Side-chain changes in a minibinder against Immunity protein 26

The starting design is a 64-residue minibinder that lays two helices and their connecting loop against Immunity protein 26 from Flavobacterium. All structures and binding outcomes here are computed, not measured.

Target: MFEERNLLYFEEYYFENGDPAKPKYFLVLKRDENGIMIISLPSSVQNISVPENKKHGCINLPVVNFGCYFFENQVAITECGFGFPFDTFVYAYWITDKTIETIDYIYKPKDYSLIGRLTIQEYQDVLTCLKNSPNIKSKYRKLL

Starting design: NNMTPQEQAEALFERVVARLVAKEHGKGDDDRMALRDQVMGSYFEGDFDAMLDYLRQIEALLDQ

Here is the predicted structure of the unmutated complex.
């Protein structure tokens, strides 16, 4: 279900450029009658060590004109209490838009699962962070 | 007597990010792009030599 705040998981996501299919998480940011604005998270197994002084939430790095949103491992982000089992980041330049028609042509409901729905607070924090990021494309900044 | 490793890493980071922003997203999620989490981790650790190494790997993949 492609509703705002939904965190979705595709076990075999197919890329338009023909890259090999792989697992992908997507967060639905906005939805209207024509399509959805989504953001992907990295699909690779994450083996990073993030220092403990980095806190869950928006990170601004003005020296390098960059911003991102940090999901700290095991910090609950959904209403049901899901947290990623790894540290990861979301980058504003990974925002894209899709039509529901395109998704339904390629995928059946069994091909993806709903992990959970972000709490309202987490969702608002993510949107605010992405909107304010130096790396967001202006067409998406206007829509957030 | 030139740029420190941190200054070099930060300069390359800005250049690589600019290329990543210009790339059309949603047409593919490349494993090469997953190196960015490694870049962020090394940046936060202050390991600028590792940060440069990861950035150069991303740059090489972008050159393909």
């Amino acid at each position: 279900m492609f509703e705002e705040r939904n965190l979705l998981y595709f076990e075999e996501y197919y890329f338009e450029n023909g890259d090999p299919a792989k697992p992908k998480y997507f967060l639905v940011l906005k939805r209207d009658e024509n399509g959805i604005m989504i953001i992907s998270l990295p699909s690779s197994v994450q083996n990073i060590s993030v220092p403990e002084n980095k806190k869950h939430g928006c990170i601004n790095l003005p020296v390098v004109n960059f911003g991102c949103y940090f999901f700290e491992n095991q910090v609950a982000i959904t209403e049901c209490g899901f947290g990623f089992p790894f540290d990861t980041f979301v980058y504003a330049y990974w925002i894209t838009d899709k039509t529901i028609e395109t998704i339904d042509y390629i995928y059946k409901p069994k091909d993806y699962s709903l992990i959970g729905r972000l709490t309202i607070q987490e969702y608002q924090d993510v949107l605010t962070c992405l909107k304010n990021s130096p790396n967001i494309k202006s067409k998406y900044r206007k829509l957030l | 007597n030139n740029m420190t490793p941190q200054e070099q890493a930060e300069a390359l980071f800005e250049r690589v990010v600019a290329r990543l922003v210009a790339k059309e997203h949603g047409k593919g999620d490349d494993d090469r792009m997953a190196l960015r989490d490694q870049v962020m981790g090394s940046y936060f650790e202050g390991d600028f030599d590792a940060m440069l190494d990861y950035l150069r790997q991303i740059e090489a993949l972008l050159d393909q």

The binder's first helix covers target Val64, Phe66 and Tyr93, and its loop reaches target Glu16, Asn17 and Lys22. On the second helix, Met40 and Phe44 meet a largely hydrophobic target surface, while Arg36 and Asp37 supply hydrogen bonds. Each candidate is made from, and compared with, the best design so far, called the parent.

The variant with His25 to Leu and Tyr43 to Ile is predicted to be far less able to bind. In the parent, His25 rests against target Trp94, and Tyr43 against target Leu61 and Val64. Both changes trade a flat ring for an aliphatic side chain, but no reliable pose emerges to show which matters.

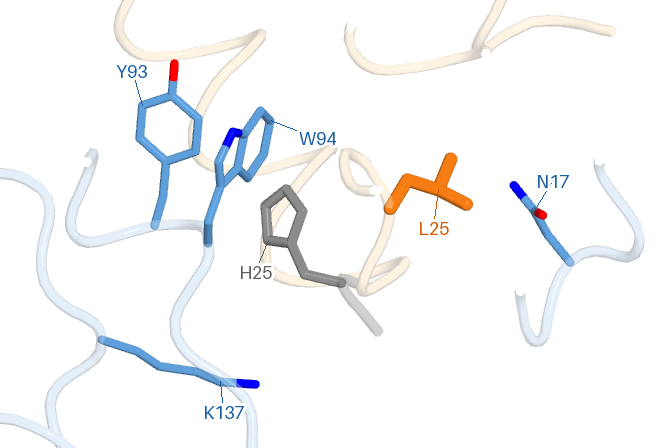
His25 to Leu near target Tyr93 and Trp94, with the old side chain gray, the new one orange and target residues blue. Each close-up shows one of several predicted models, with close polar atoms joined by dashes; the description keeps to bonds found in a majority of the models.

In silico, Asp30 to Tyr with Phe44 to Trp should lower affinity sharply. Asp30 only grazes target Lys22, whereas Phe44 nestles among target Pro51, Lys54, Ile59, Leu61 and Phe89. The larger indole may not fit there, although the candidate's placement is too uncertain to tell.

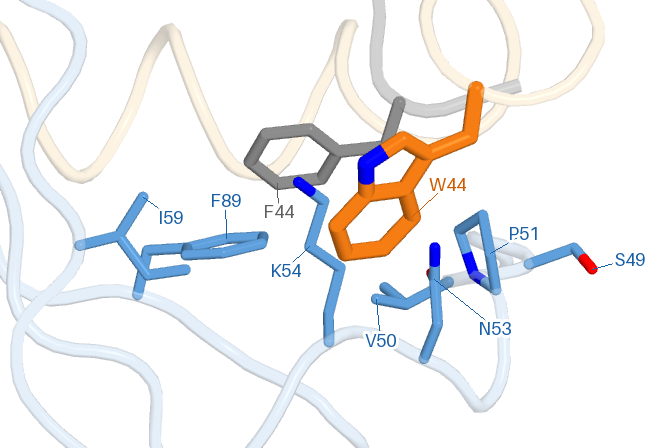
Phe44 to Trp, laid onto the parent's pose, near target Pro51, Lys54, Ile59 and Phe89.

The computed effect of Lys23 to Arg with Lys27 to Leu is strongly unfavorable. Lys23 hardly reaches target Lys137, and Lys27 pairs its backbone with target Glu16 and Asn17. Leucine could in principle keep those bonds, so the contacts do not explain why no dependable pose remains.

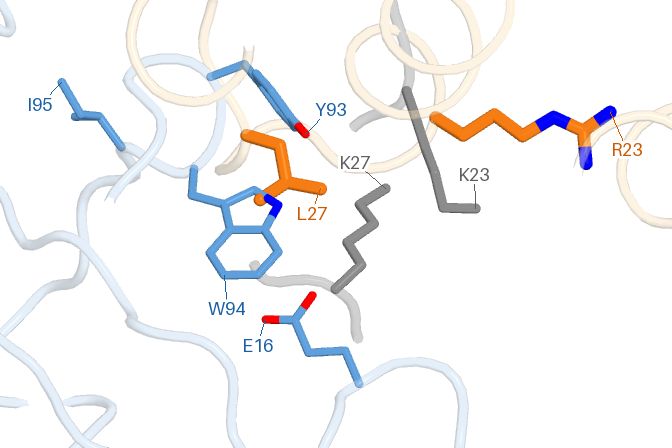
Lys27 to Leu and Lys23 to Arg, laid onto the parent's pose, near target Glu16, Tyr93 and Trp94.

For Leu20 to Phe with Asp31 to Ser, predicted binding is lower. The phenylalanine still meets target Tyr93, but the neutral serine cannot keep the salt bridge to target Lys22. The binder shifts, and its His25 and Lys27 lose their packing.

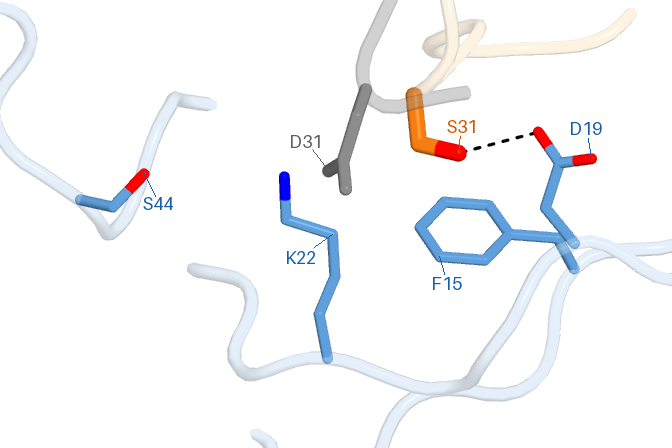
Asp31 to Ser near target Asp19 and Lys22.

With Asp30 to Lys and Asp31 to Glu, modelled affinity falls. Position 30 still only brushes target Lys22, now with a like charge, and Glu31 loses the salt bridge despite remaining acidic. The pose moves, bringing binder Glu24 onto target Tyr93 but again loosening the loop.

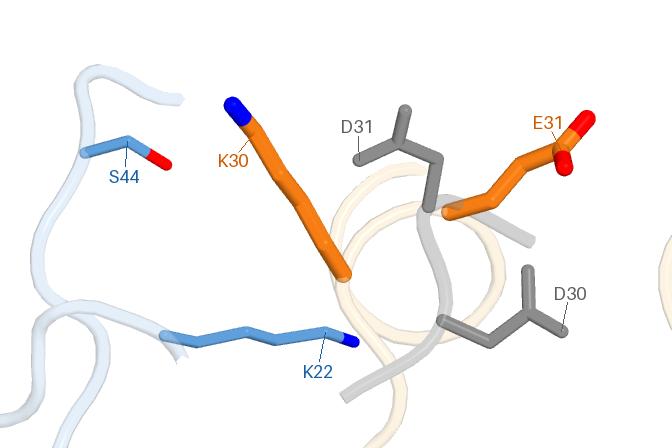
Asp30 to Lys and Asp31 to Glu, with the parent laid onto the new pose, near target Lys22 and Ser44.

Glu10 to Asp with Asp37 to Met produces much weaker predicted binding, and no trustworthy pose. Glu10 lies against target Val64, and Asp37 hydrogen-bonds to target Thr88 and Tyr91. One change shortens a packing side chain and the other removes a strong hydrogen-bond acceptor, so either could contribute.

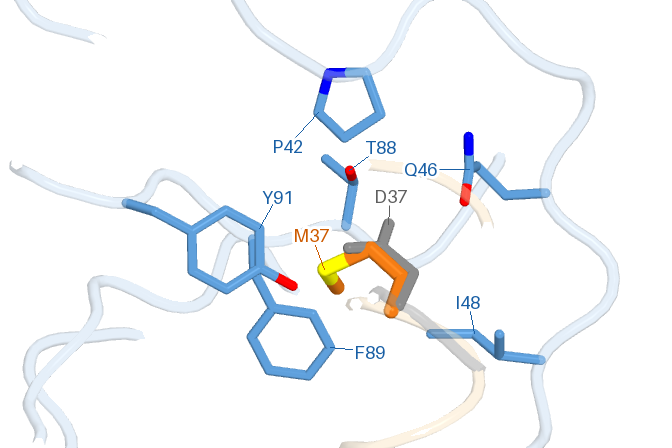
Asp37 to Met, laid onto the parent's pose, near target Ile48, Thr88 and Tyr91.

The variant with Lys27 to Gln and Met40 to His is expected to be far less able to bind, and cannot be placed with confidence. Besides altering the loop beside target Glu16, it puts a polar ring where flexible methionine meets target Phe66, Phe89 and Tyr91, plausibly a poor match.

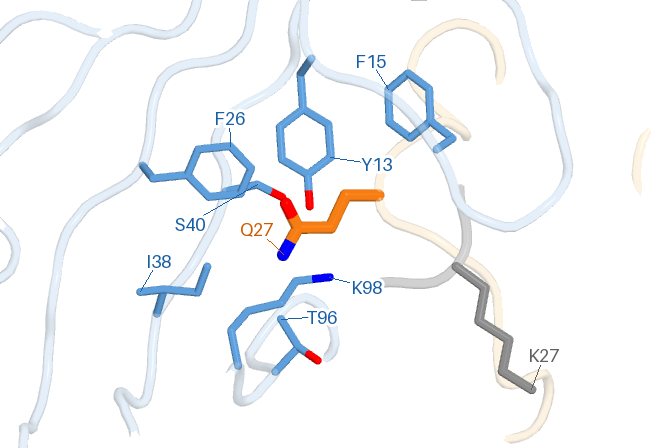
Lys27 to Gln, laid onto the parent's pose, near target Tyr13, Phe15 and Lys98.

In silico, Phe13 to Tyr with Asp30 to Asn should greatly lower affinity. Phe13 covers target Val64 and Phe66, where an added hydroxyl might be buried without a partner, and Asn30 removes a charge near target Lys22. No reliable pose is available to test either explanation.

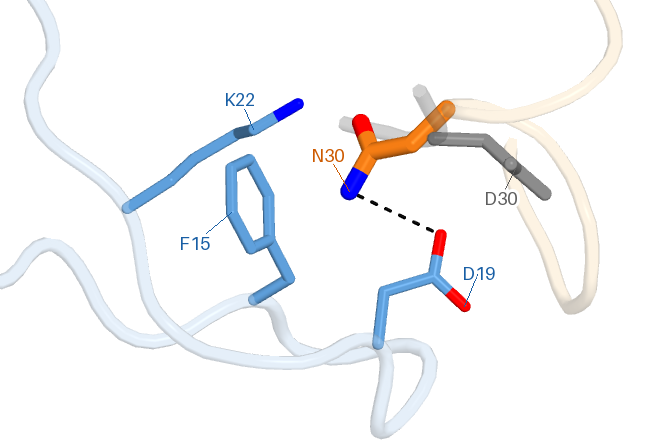
Asp30 to Asn near target Phe15, Asp19 and Lys22.

The computed effect of Lys27 to Glu with Gly41 to Ala is favorable. Glu27 keeps the backbone bonds to target Glu16 and Asn17. Alanine, which suits a helix better than glycine, extends a faint contact with target Ser49 to Ile48, Val50 and Pro51. Binder Asp31 gains a hydrogen bond to target Ser43, and binder Arg32 a salt bridge to target Asp19. Neither change can be credited alone, and both pass into the new parent.

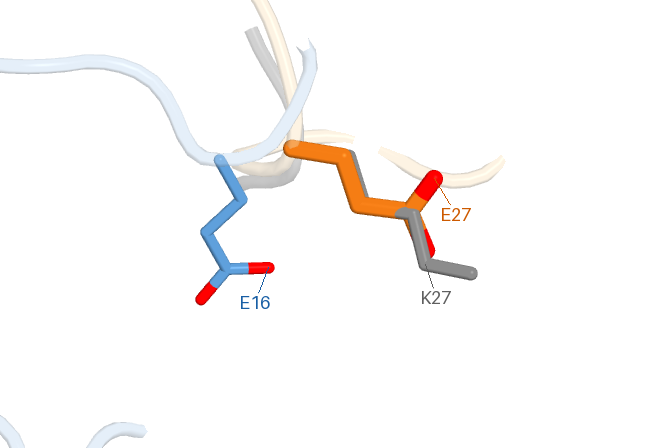
Lys27 to Glu beside target Glu16.

For Glu14 to Phe with Met40 to Trp, predicted binding is much lower, and the pose is unresolved. Glu14 had rested on target Val64. The bulky tryptophan may crowd the target's Phe66, Phe89 and Tyr91, among which methionine can bend.

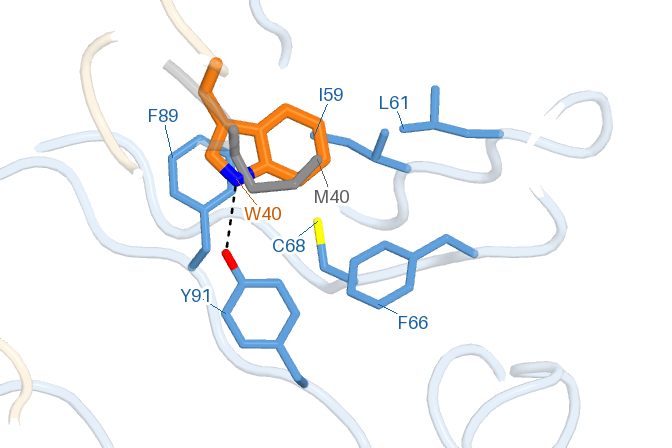
Met40 to Trp near target Phe66, Phe89 and Tyr91.

With Glu10 to Lys and Asp31 to Ser, modelled affinity falls steeply. Lys10 only skims target Val63 and Val64. In this parent, Asp31 forms salt bridges with target Lys22 and Lys24 and hydrogen-bonds to target Ser43, all of which serine gives up. The binder shifts, and new packing elsewhere apparently does not compensate.

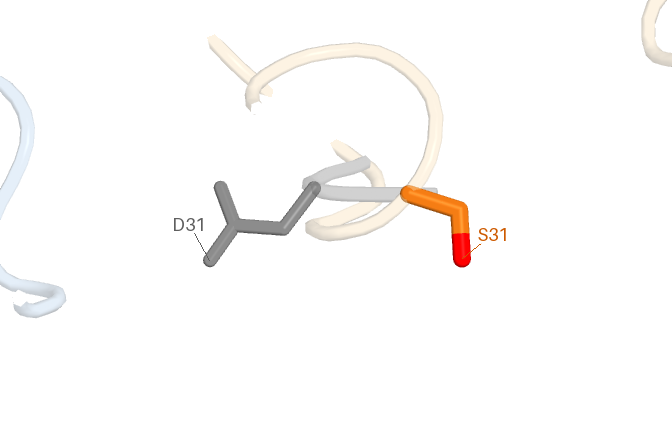
Asp31 to Ser, with the parent laid onto the new pose and no target residue close enough to draw.

Arg32 to Ile with Met40 to Phe produces far weaker predicted binding, without a credible pose. Isoleucine cannot form the salt bridge to target Asp19. Phenylalanine is hydrophobic like methionine, but its rigid ring may fit poorly among the target's aromatic residues.

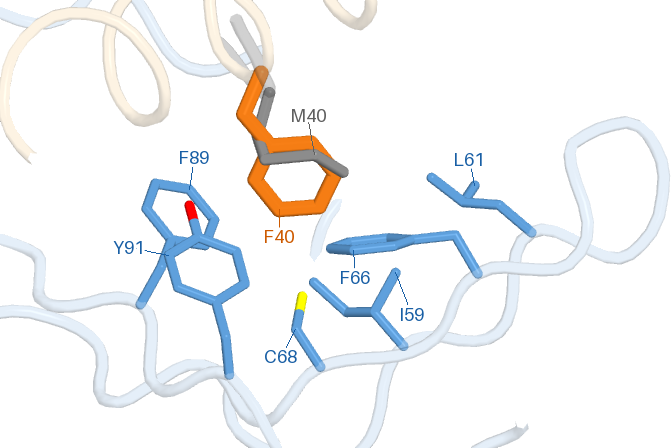
Met40 to Phe near target Phe66, Phe89 and Tyr91.

The variant with Asp29 to Glu and Asp37 to Glu is predicted to be less able to bind. Position 29 leaves target Phe15, Asp19 and Lys22 for Trp94. Glu37 still touches target Ile48 and Phe89 but loses the hydrogen bonds to Thr88 and Tyr91, and binder Glu27 loses its backbone pairing. Both charges are conserved, which suggests that side-chain length matters.

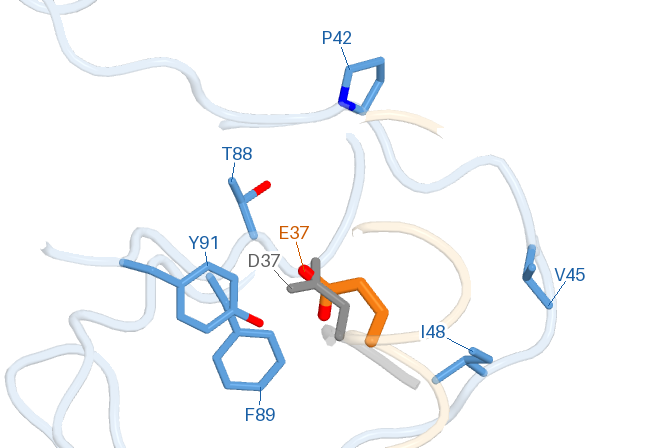
Asp37 to Glu near target Thr88, Phe89 and Tyr91.

In silico, Glu10 to Pro with Val21 to Pro should lower affinity substantially. Firm contacts with target Val64, Tyr93 and Asn135 become faint or vanish at these positions, and the pose shifts. Proline lacks a backbone amide hydrogen and probably distorts the first helix.

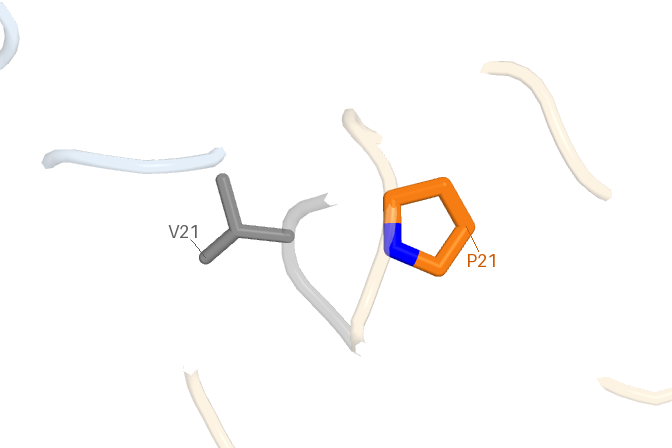
Val21 to Pro, with the parent laid onto the new pose and no target residue close enough to draw.

The computed effect of Arg32 to Ile with Phe44 to Met is unfavorable. The salt bridge to target Asp19 disappears, as does binder Glu27's backbone pairing. Met44 keeps target Pro51 and Lys54 but loses Ile59, Leu61 and Phe89, suggesting that it underfills the site.

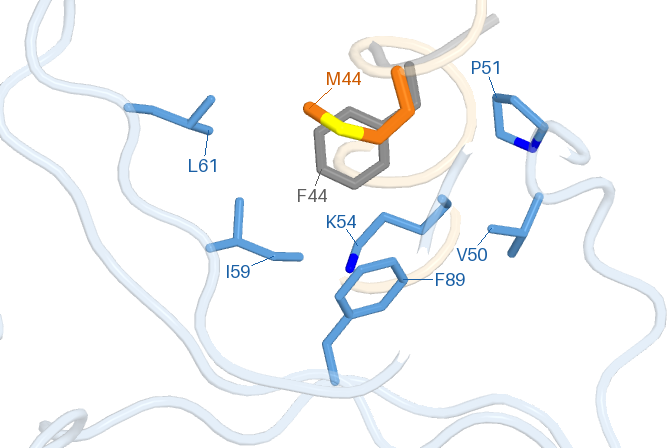
Phe44 to Met near target Pro51, Ile59, Leu61 and Phe89.

For Arg36 to Met with Asp37 to Asn, predicted binding is higher. Met36 gives up arginine's hydrogen bond to target Tyr93, stays against target Tyr91 and reaches Phe66. Asn37, similar in length to aspartate, keeps hydrogen bonds to target Thr88 and Tyr91. Binder Glu27 trades its backbone pairing for contacts with target Tyr13 and Phe15. Neutral side chains may suit this aromatic surface better, and the pair is carried forward together.

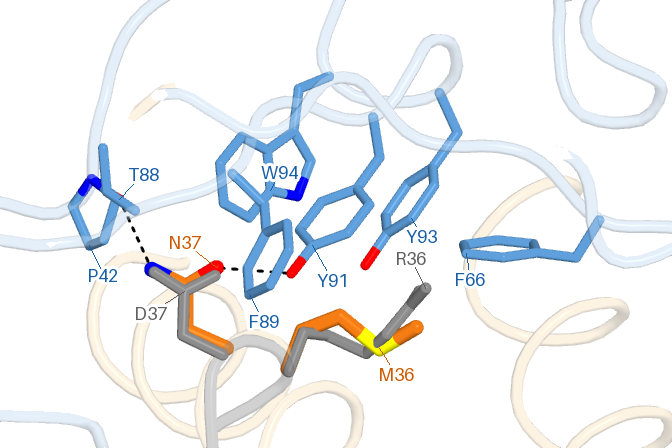
Asp37 to Asn and Arg36 to Met near target Phe66, Thr88, Tyr91 and Tyr93.

With Gly28 to His and Asn37 to Asp, modelled affinity falls. His28 loses glycine's backbone bond to target Asn17 and only brushes target Phe15 and Trp94. Asp37 keeps the bond to target Tyr91 but not Thr88, and binder Gln38 loses its bond to target Gln46. Because the loop changes too, this does not isolate the value of asparagine.

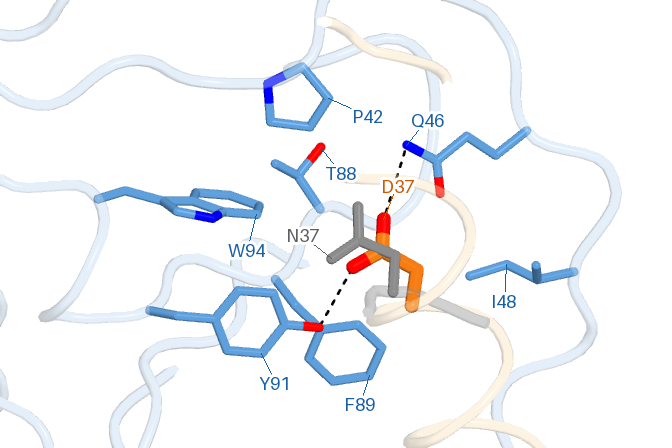
Asn37 to Asp near target Gln46, Thr88 and Tyr91.

The best design therefore carries Lys27 to Glu, Arg36 to Met, Asp37 to Asn and Gly41 to Ala. It is predicted to bind far better than the starting design, with a confidently modelled interface.

Final design: NNMTPQEQAEALFERVVARLVAKEHGEGDDDRMALMNQVMASYFEGDFDAMLDYLRQIEALLDQ

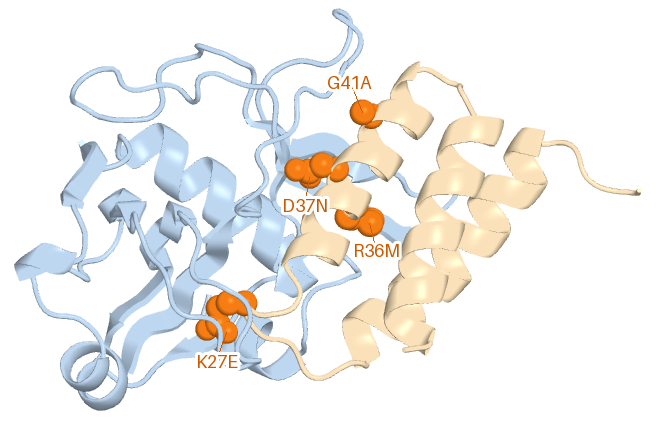
The final complex, with the target pale blue, the binder pale orange and side chains that differ from the start as orange spheres.

The predictions favor a hydrophobic center, with binder Phe13, Met36, Met40, Tyr43 and Phe44 covering target Leu61, Val64, Phe66, Phe89 and Tyr91, and a small alanine at 41 beside target Ile48. Binder position 37 appears to need a short polar side chain that bonds to target Thr88 and Tyr91. Around the loop, the models favor glycine at 28 and acidic residues facing the target's lysines: binder Glu27 pairs with target Lys98, and binder Asp30 with target Lys24. Since changes always come in pairs, individual preferences remain inferences. With that caution, the predictions argue against rings at binder position 40, replacing Phe44 or Asp31, lengthening residue 37, and prolines in the first helix.